# Fitting an antibody to V-type ATP synthase subunit F

The target is V-type ATP synthase subunit F from unclassified Candidatus Bathyarchaeota: MTKAYMIGDKDLILGFQLAGIKGLSVSNRNEALNALKQAVNMKDIKIIFVSEEFSAQIHDEIDKIRSSSGAPLIVEMPRGSELPSESSSIQKLMQRILRIRV

The starting binder is an antibody Fv: VH: EVKLLESGPGLVAPSESLSITCTISGFSLTSYRISWIRQPPGKGLEWLGVIRSDGTKHFNSLFKSRLSITRDNSKSQVFLEMDSLQTDDTAMYYCAKDYHAVYYLYWGQGTSVTVSS VL: EIVMTQSPKFMSTSIGDRVNITCKATQNINGYLTWYQQKPGQSPQALIFLVSERHTGVPARFTGSGSGTDFTLTINNVKSEDLADYFCLQTGSRQLTFGSGTKLEIK

In silico complex, binder last:
């Protein structure tokens, strides 16, 4: 079974944790970077979702992980209202992988 | 509505420089990154480089010595400059909104550039 | 640099047929593969991301598969509107590379 992990602000993480999704709330670049490095080393994690506001700040590390064999998939969560179809595609992926009801 | 529109010179002489402007609307350059891609006639697509939301850049190593990408956030414009053009630089040039999460490029309509005497 | 080789370069098919288009990478791209469709006179549009995930609005007759270095776009029950160029994009490295492209023609 595919396991996922989420990195984002506290409000986003709280909502997902109430739905049973593991994650770590972060508030700055350094925390986001450390959270990403820890999540990559978790045994059962196959996909890591990173909120766009933090992924932009740690882009070099994300690129490094994406080029590494055997690392979890990194999916950046976009800002949704400007591109509803893109947000819908990401939400659909999350629902399928994480079995989150809409 | 998201729109990207390329505007370029059309015709460039060999050894001259190319300057293309990408004008965007419907999103902010401080929230999304812009990639440049070209498509030579009858050939495949070539990624040229990206300017990220924080202004940092990354270029295709094959073109890096000839490329400059800059932006003006207040005008919602991104600029591609390429030096020392030769006839094999003839192509359709695109700017594209780069979706961070899925690498889904939302493309402009393109502008044709011909390098000829 | 990761080179993406597509085959076939050209394909002529009939409405209702099943079509397979392949991309082969020179090294493992860790599942970071996107398929695009470019209809005549139009800009490319994304079909499938992360190998097999359809974008919203893409018909179910488009499916993606593969892993490691070998990937396939399958078009089931080809329709006249599927006349286009198709290409893959790898994003497993900082230097993005596109496949060489496949022109699909309808008989």
């Amino acid at each position: 079974m595919t396991k996922a992990y989420m990195i984002g602000d506290k409000d986003l993480i709280l909502g997902f944790q109430l739905a049973g999704i593991k994650g770590l709330s972060v508030s700055n670049r350094n925390e986001a970077l450390n959270a990403l490095k820890q999540a990559v080393n978790m045994k059962d994690i196959k996909i890591i979702f990173v909120s766009e506001e933090f992924s932009a700040q740690i882009h070099d590390e994300i690129d490094k992980i994406r080029s590494s064999s055997g690392a979890p998939l990194i999916v950046e969560m976009p800002r949704g209202s400007e591109l509803p179809s893109e947000s819908s595609s990401i939400q659909k992926l999350m629902q399928r992988i994480l079995r989150i009801r809409v | 509505e998201v729109k990207l529109l390329e505007s370029g010179p059309g015709l460039v002489a060999p050894s001259e420089s190319l300057s293309i402007t990408c004008t965007i609307s419907g999103f902010s350059l401080t929230s999304y990154r812009i990639s440049w891609i070209r498509q030579p006639p009858g050939k495949g697509l070539e990624w040229l480089g990206v300017i990220r939301s924080d202004g940092t850049k990354h270029f295709n190593s094959l073109f890096k010595s000839r490329l400059s990408i800059t932006r003006d956030n207040s005008k919602s414009q991104v600029f591609l400059e390429m030096d020392s053009l030769q006839t094999d630089d003839t192509a359709m040039y695109y700017c594209a909104k780069d979706y961070h999460a899925v690498y889904y490029l939302y493309w402009g309509q393109g502008t044709s550039v011909t390098v000829s005497s | 640099e990761i080179v993406m080789t597509q085959s076939p370069k050209f394909m002529s098919t009939s409405i209702g047929d099943r079509v397979n288009i392949t991309c082969k990478a020179t090294q493992n791209i860790n599942g970071y593969l996107t398929w695009y469709q470019q209809k005549p006179g139009q800009s490319p549009q994304a079909l499938i991301f992360l190998v097999s995930e359809r974008h919203t609005g893409v018909p179910a007759r488009f499916t993606g598969s593969g892993s490691g270095t070998d990937f396939t776009l399958t078009i089931n029950n080809v329709k006249s509107e599927d006349l286009a160029d198709y290409f893959c994009l790898q994003t497993g490295s900082r230097q993005l590379t596109f496949g060489s492209g496949t022109k699909l023609e309808i008989k």

Binder residues are labelled heavy or light and numbered sequentially along each chain; unlabelled residues belong to the target. Every structure and effect here comes from computation, and none from experiment.

The site includes a strand from L73 to E76, a polar helical stretch bearing E52, H59, D60, D63 and R66, and a more hydrophobic patch where L93, I97 and I100 accompany R96. At the start, light Y32 and light L50 rest on the strand, heavy R52 meets H59, heavy H100 hydrogen-bonds to E52, and light E53 pairs with R96. Each round alters the best design so far, called the working design.

## Round 1

Q: Do heavy A101G and light G92K do anything to binding at all?

A: Not really; the pair is predicted to be neutral. Heavy 101 only grazes R66 and E76, with or without its methyl group. Light K92 comes to rest against S67, and heavy K97 gains a salt bridge to E86, but these additions bring no evident benefit. The working design stays as it is.

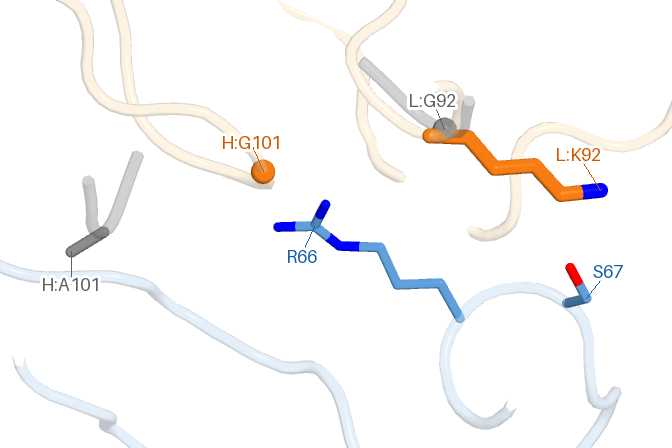
Heavy A101G and light G92K near target R66 and S67, with the old binder laid onto the new pose, old side chains gray, new ones orange and target residues blue. Dashes in these pictures mark polar contacts in a single prediction; some don't hold up in repeat predictions, and the text doesn't count them.

## Round 2

Q: Should heavy R52D and light S93L go forward into affinity maturation?

A: No; they are predicted to undermine binding. Heavy R52 lies against H59 and hydrogen-bonds to it, whereas the shorter aspartate meets only A56. Light L93 gains contact with D63, but light R94 loses it. Letting go of H59 is a plausible cost.

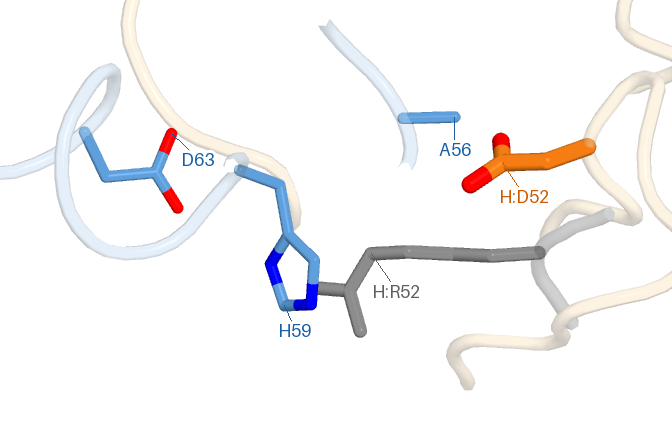
Heavy R52D with target A56, H59 and D63.

## Round 3

Q: Would heavy V102I, light Y32R and light G92S help or hurt the interaction?

A: Hurt, and badly, in the prediction. No reliable pose emerges, so we can reason only from the old contacts. Heavy V102 and light G92 have little or no contact, while light Y32 lies against R66 and L73 and hydrogen-bonds to the I74 backbone. Arginine would replace that ring with a positive charge beside R66, making it the main suspect.

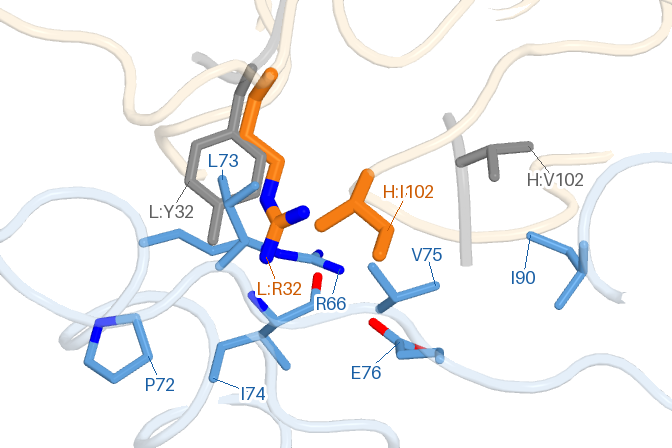
Light Y32R and heavy V102I, laid onto the earlier pose, with target R66, P72 through E76, and I90.

## Round 4

Q: Can you tell me whether heavy D54V and light Y32N improve affinity?

A: No, predicted affinity drops sharply. Again the antibody cannot be placed with confidence. Heavy D54 only brushes A56 beforehand, so suspicion returns to light Y32. Asparagine is uncharged, which suggests that losing the tyrosine matters even without added repulsion.

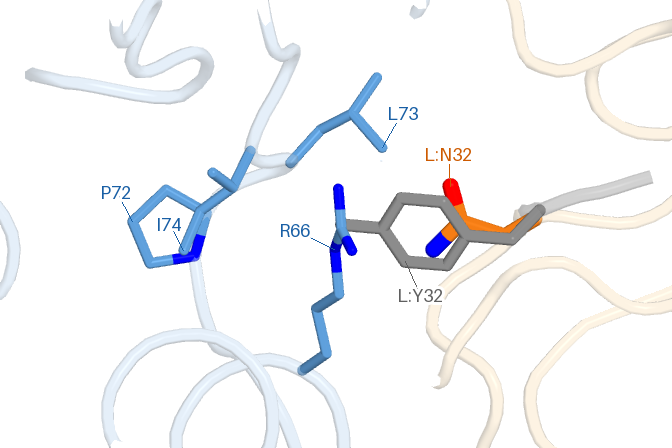
Light Y32N with target R66, P72, L73 and I74.

## Round 5

Q: Is heavy Y99R with heavy H100Y an upgrade?

A: Yes, a predicted upgrade, and both enter the working design. Heavy 99, previously without a steady partner, now forms a salt bridge with E52. Heavy Y100 gives up the histidine's hold on E52, lies against H59 and E76, and makes a backbone hydrogen bond to E76. The two seem to divide the work between charge pairing and packing, though their contributions cannot be separated.

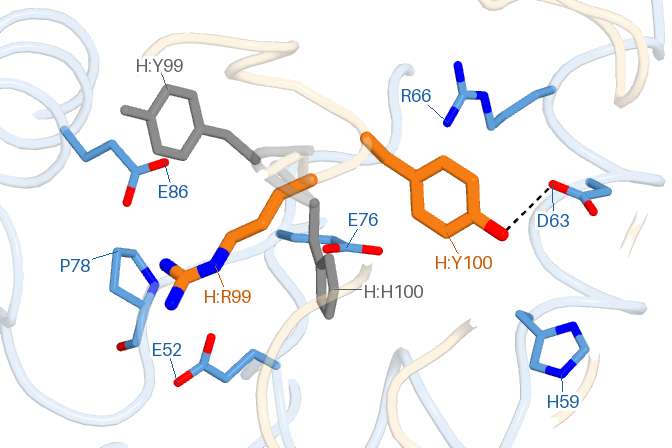
Heavy H100Y and heavy Y99R with target residues including E52, H59 and E76.

## Round 6

Q: Do heavy R52N, heavy R99I, heavy V102S and light F49L do anything to binding?

A: Yes, they weaken it in the model. Heavy I99 cannot keep the salt bridge to E52, heavy N52 scarcely reaches H59, and light L49 loses contact with S89. Heavy S102 merely grazes R66. The pose shifts, bringing heavy S31 to E82 and heavy Y100 to P78, apparently without repaying the losses.

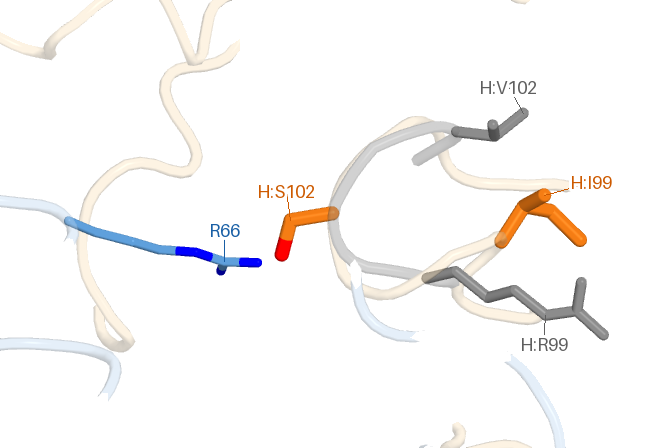
Heavy R99I and heavy V102S near target R66, with the old binder laid onto the new pose.

## Round 7

Q: Should heavy R52Y, heavy S53A and light E53I go forward?

A: Yes; they are predicted to boost binding, and all three are kept. Light I53 trades the glutamate's R96 salt bridge and L93 contact for packing against R96, I97 and I100, a patch that plausibly suits a branched hydrocarbon. Heavy Y52 keeps contact with H59 and adds a hydrogen bond to D63, while heavy 53 still only brushes A56. The pose also shifts, settling heavy Y100 against P78, so the credit may be shared.

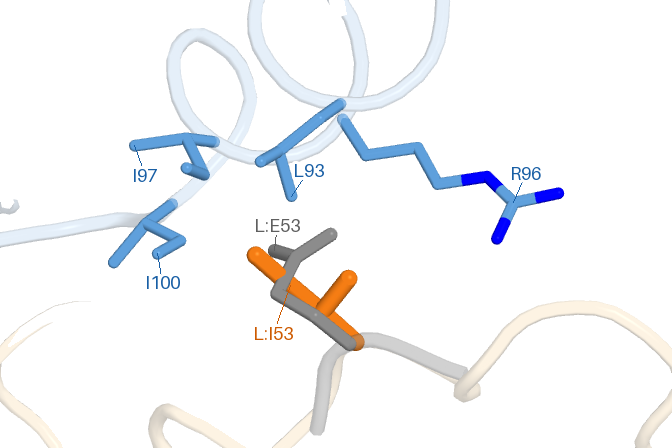
Light E53I with target L93, R96, I97 and I100.

## Round 8

Q: Would heavy R99Y and light Y32W help or hurt?

A: Hurt severely, by the computation, which finds no trustworthy pose. Heavy R99 by now hardly touches E52, and tyrosine simply restores the starting residue. Light W32 remains aromatic but is bulkier and lacks the hydroxyl suited to the I74 backbone. An aromatic ring alone is probably not enough there.

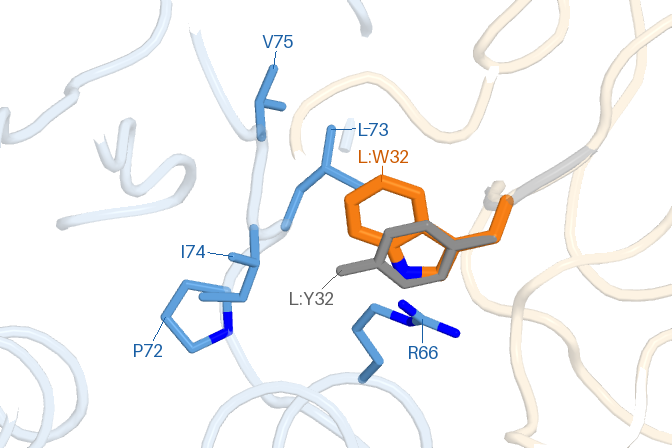
Light Y32W, laid onto the earlier pose, with target R66 and P72 through V75.

## Round 9

Q: Do the heavy substitutions S31K, Y32H, K57T and A101G improve affinity?

A: Yes, predicted affinity improves, and the working design takes all four. Heavy G101 exchanges packing against E76 for a backbone hydrogen bond to R66, while heavy Y100 gains V75 and pairs backbone to backbone with E76. Heavy 31 and heavy 57 remain peripheral. There are losses too: heavy 32 gives up hydrogen bonds to E52 and E82, and heavy Y103 its bond to R66.

Glycine may let the loop settle against the strand. Yet it was also part of the neutral pair in round 1, so any benefit seems to depend on context.

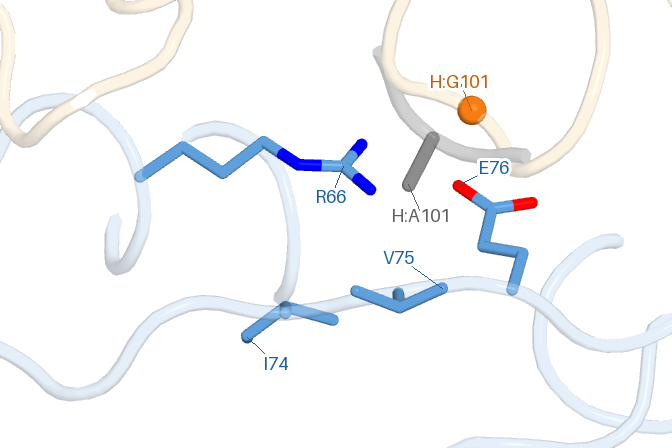
Heavy A101G with target R66, I74, V75 and E76.

## Round 10

Q: Are heavy R33K, heavy G101S and light G31E an upgrade?

A: No, a predicted downgrade. Heavy K33 keeps the arginine's charge but loses its salt bridge to E76. Heavy S101 hydrogen-bonds to E76, but the backbone bond to R66 disappears. Light E31 gains a salt bridge to R101, which apparently cannot make up the difference.

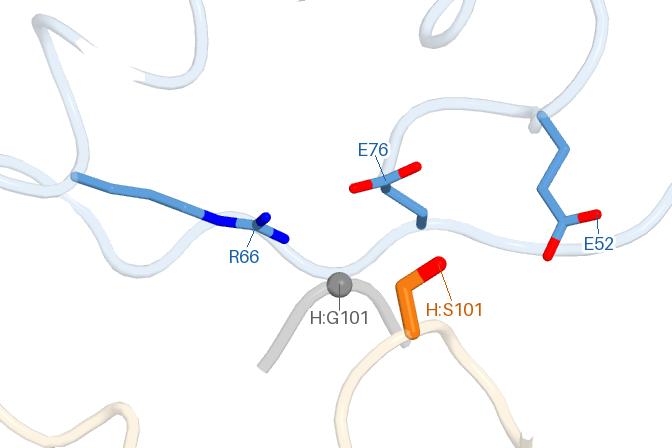
Heavy G101S with target E52, R66 and E76.

## Round 11

Q: Do heavy Y52D, heavy Y100H, heavy G101V and light N30G affect binding at all?

A: Yes, they weaken modelled binding. Heavy D52 loses H59 and D63 and puts a negative charge near D60. Heavy H100 lacks the tyrosine's packing against V75, P78 and L93, heavy V101 swaps the R66 bond for contact with E76, and light G30 has no side chain to bond with the R66 and S68 backbones. The pose shifts, and no single loss can take the blame.

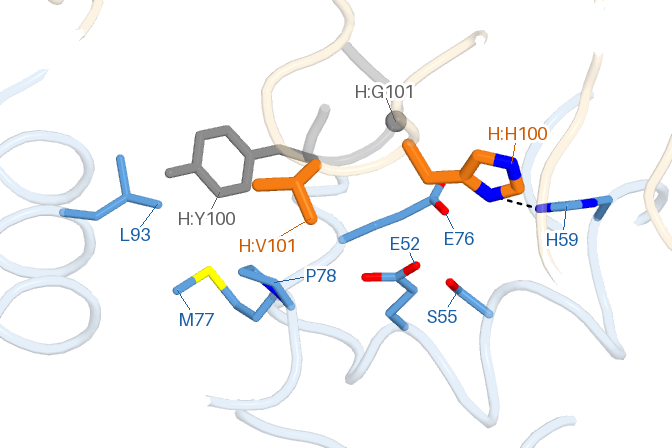
Heavy Y100H and heavy G101V with target residues including E76, P78 and L93.

## Round 12

Q: Should heavy H32Y, heavy R33S and light N30F go forward?

A: No; they are predicted to undermine binding greatly. Heavy Y32 regains its hydrogen bond to E52, but heavy S33 loses the E76 salt bridge. Light F30 leans on S69 in place of bonding to the R66 and S68 backbones. Removing heavy R33 also removes a like charge near R66, yet the lost polar contacts seem to matter more.

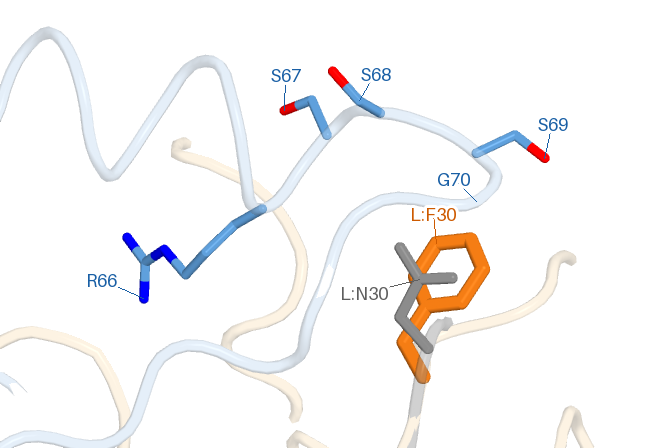
Light N30F with target R66 through G70.

## Round 13

Q: Would heavy R33S, light L50P and light R94F help or hurt?

A: Hurt, by a large predicted margin. Heavy S33 again loses E76, light F94 cannot keep the salt bridges to D60 and D63, and light P50 loses I97. In the shifted pose, heavy Y100 also lets go of V75, L93 and the E76 backbone. The two arginines may help position the antibody over the target's acidic residues.

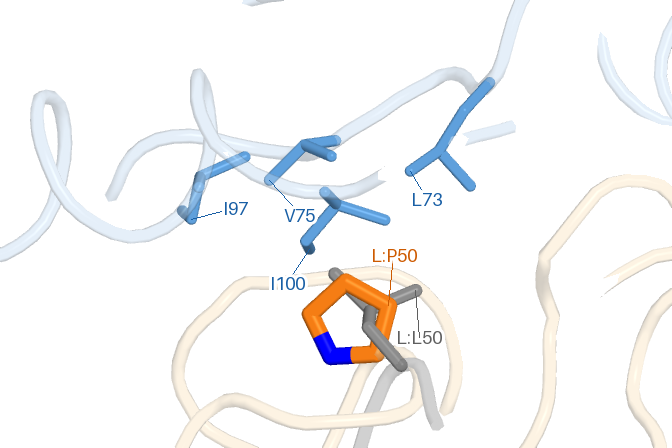
Light L50P with target L73, V75, I97 and I100.

## Round 14

Q: Can you say whether heavy G101D, light L50G and light T91L improve affinity?

A: No, computed affinity falls steeply. Light L50 spans L73, I97 and I100, and glycine has nothing to fill that space. Heavy D101 leaves R66 for a salt bridge with R96, while light 91 still only grazes R66. The pose shifts, drawing heavy Y52 from H59 and D63 to E52, so the new contacts probably reflect a poorer overall fit.

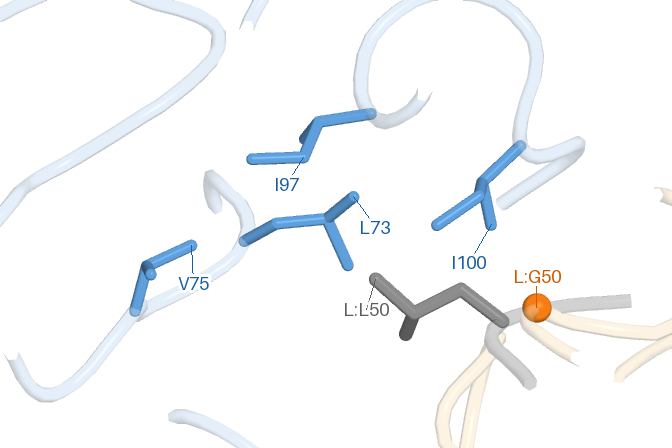
Light L50G with target L73, V75, I97 and I100.

## Round 15

Q: Are heavy Y100W, light L50M, light I53M and light G92Y an upgrade?

A: No, a large predicted downgrade. Heavy W100 keeps most of the tyrosine's contacts, exchanging P78 for M77. Light Y92 trades a backbone bond with S67 for one to the R66 backbone, and lies against both residues. Neither methionine reaches I100, light M53 also loses I97, and light F49 leaves L93. Looser hydrophobic packing may contribute, but the contacts do not fully explain so large a drop.

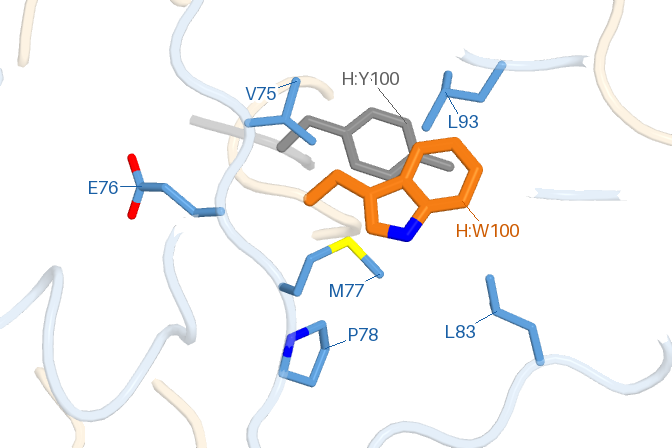
Heavy Y100W with target V75 through P78, L83 and L93.

## Round 16

Q: Do heavy K31W, heavy D54L, light N30D and light R54D do anything to binding?

A: Yes, they are expected to weaken it. Heavy W31 gains packing against E52, E53 and R79, and light D54 turns a like-charge encounter with R96 into a salt bridge. However, heavy L54 exchanges the H59 hydrogen bond for contact with Q57, light D30 bonds to the G70 backbone instead of R66 and S68, and light L50 loses L73 and I97. The established contacts appear to be worth more than the new ones.

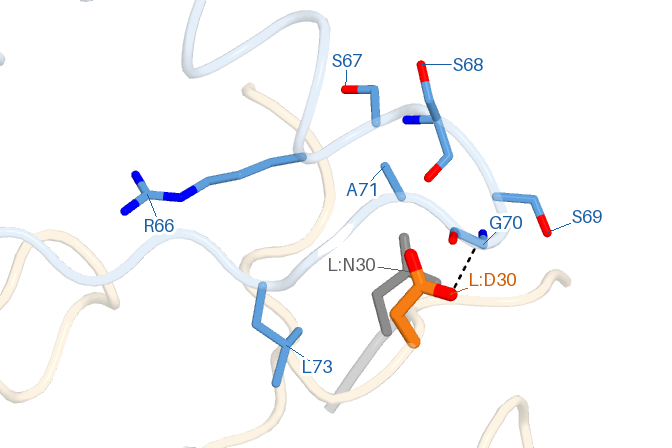
Light N30D with target R66 through A71 and L73.

## Round 17

Q: Should heavy Y52E, heavy D54W, light Y32P and light I53R go forward?

A: No; predicted binding suffers greatly. With no dependable pose, we can only infer why. Proline removes the ring and hydroxyl of light Y32, light R53 would bring positive charge beside R96, and both heavy substitutions replace partners of H59.

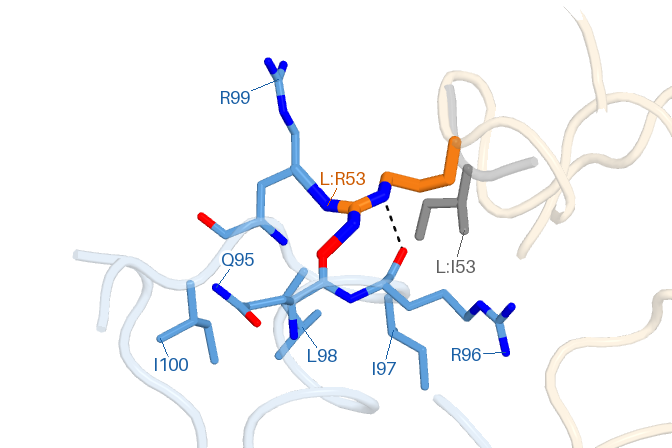
Light I53R with target Q95 through I100.

## What the target asks of a binder

The best design is the working design from round 9, predicted to bind far better than the start. It carries light E53I and the heavy substitutions S31K, Y32H, R52Y, S53A, K57T, Y99R, H100Y and A101G.

Its sequence is: VH: EVKLLESGPGLVAPSESLSITCTISGFSLTKHRISWIRQPPGKGLEWLGVIYADGTTHFNSLFKSRLSITRDNSKSQVFLEMDSLQTDDTAMYYCAKDRYGVYYLYWGQGTSVTVSS VL: EIVMTQSPKFMSTSIGDRVNITCKATQNINGYLTWYQQKPGQSPQALIFLVSIRHTGVPARFTGSGSGTDFTLTINNVKSEDLADYFCLQTGSRQLTFGSGTKLEIK

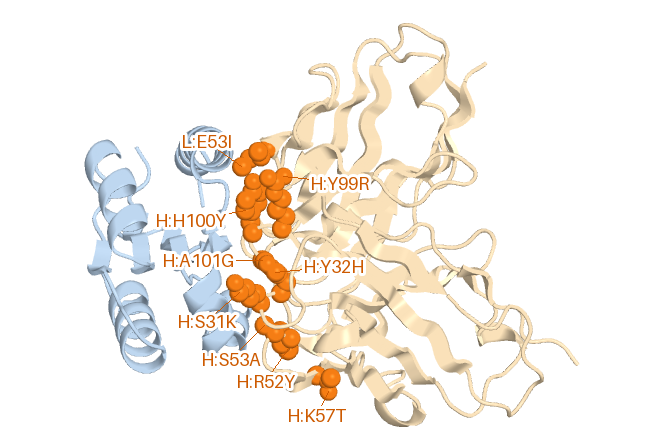
The whole final complex, with the target pale blue, the binder pale orange and side chains that differ from the start as orange spheres.

The modelled interface is confident, but substitutions always came in groups, so each preference is an inference.

Along the strand, the predictions favor two tyrosines. Light Y32 covers R66 and L73 and bonds to the I74 backbone, while heavy Y100 covers V75, P78 and L93 and pairs with the E76 backbone. Next to it, they favor glycine at heavy 101, whose backbone reaches R66. Over L73, L93, I97 and I100, they favor the hydrophobic side chains of light F49, light L50 and light I53.

For the acidic residues, they favor arginine at heavy 33, facing E76, and at light 94, facing D60 and D63. Hydrogen bonds complete the fit: heavy Y52 to D63, heavy D54 and heavy T56 to H59, and light N30 and light G92 to the backbone from R66 to S68.

The predictions argue against replacing light Y32, putting an acid at heavy 52, shortening heavy R33, or exchanging light L50 even for methionine. They also discourage adding a salt bridge or a larger ring at the expense of these contacts.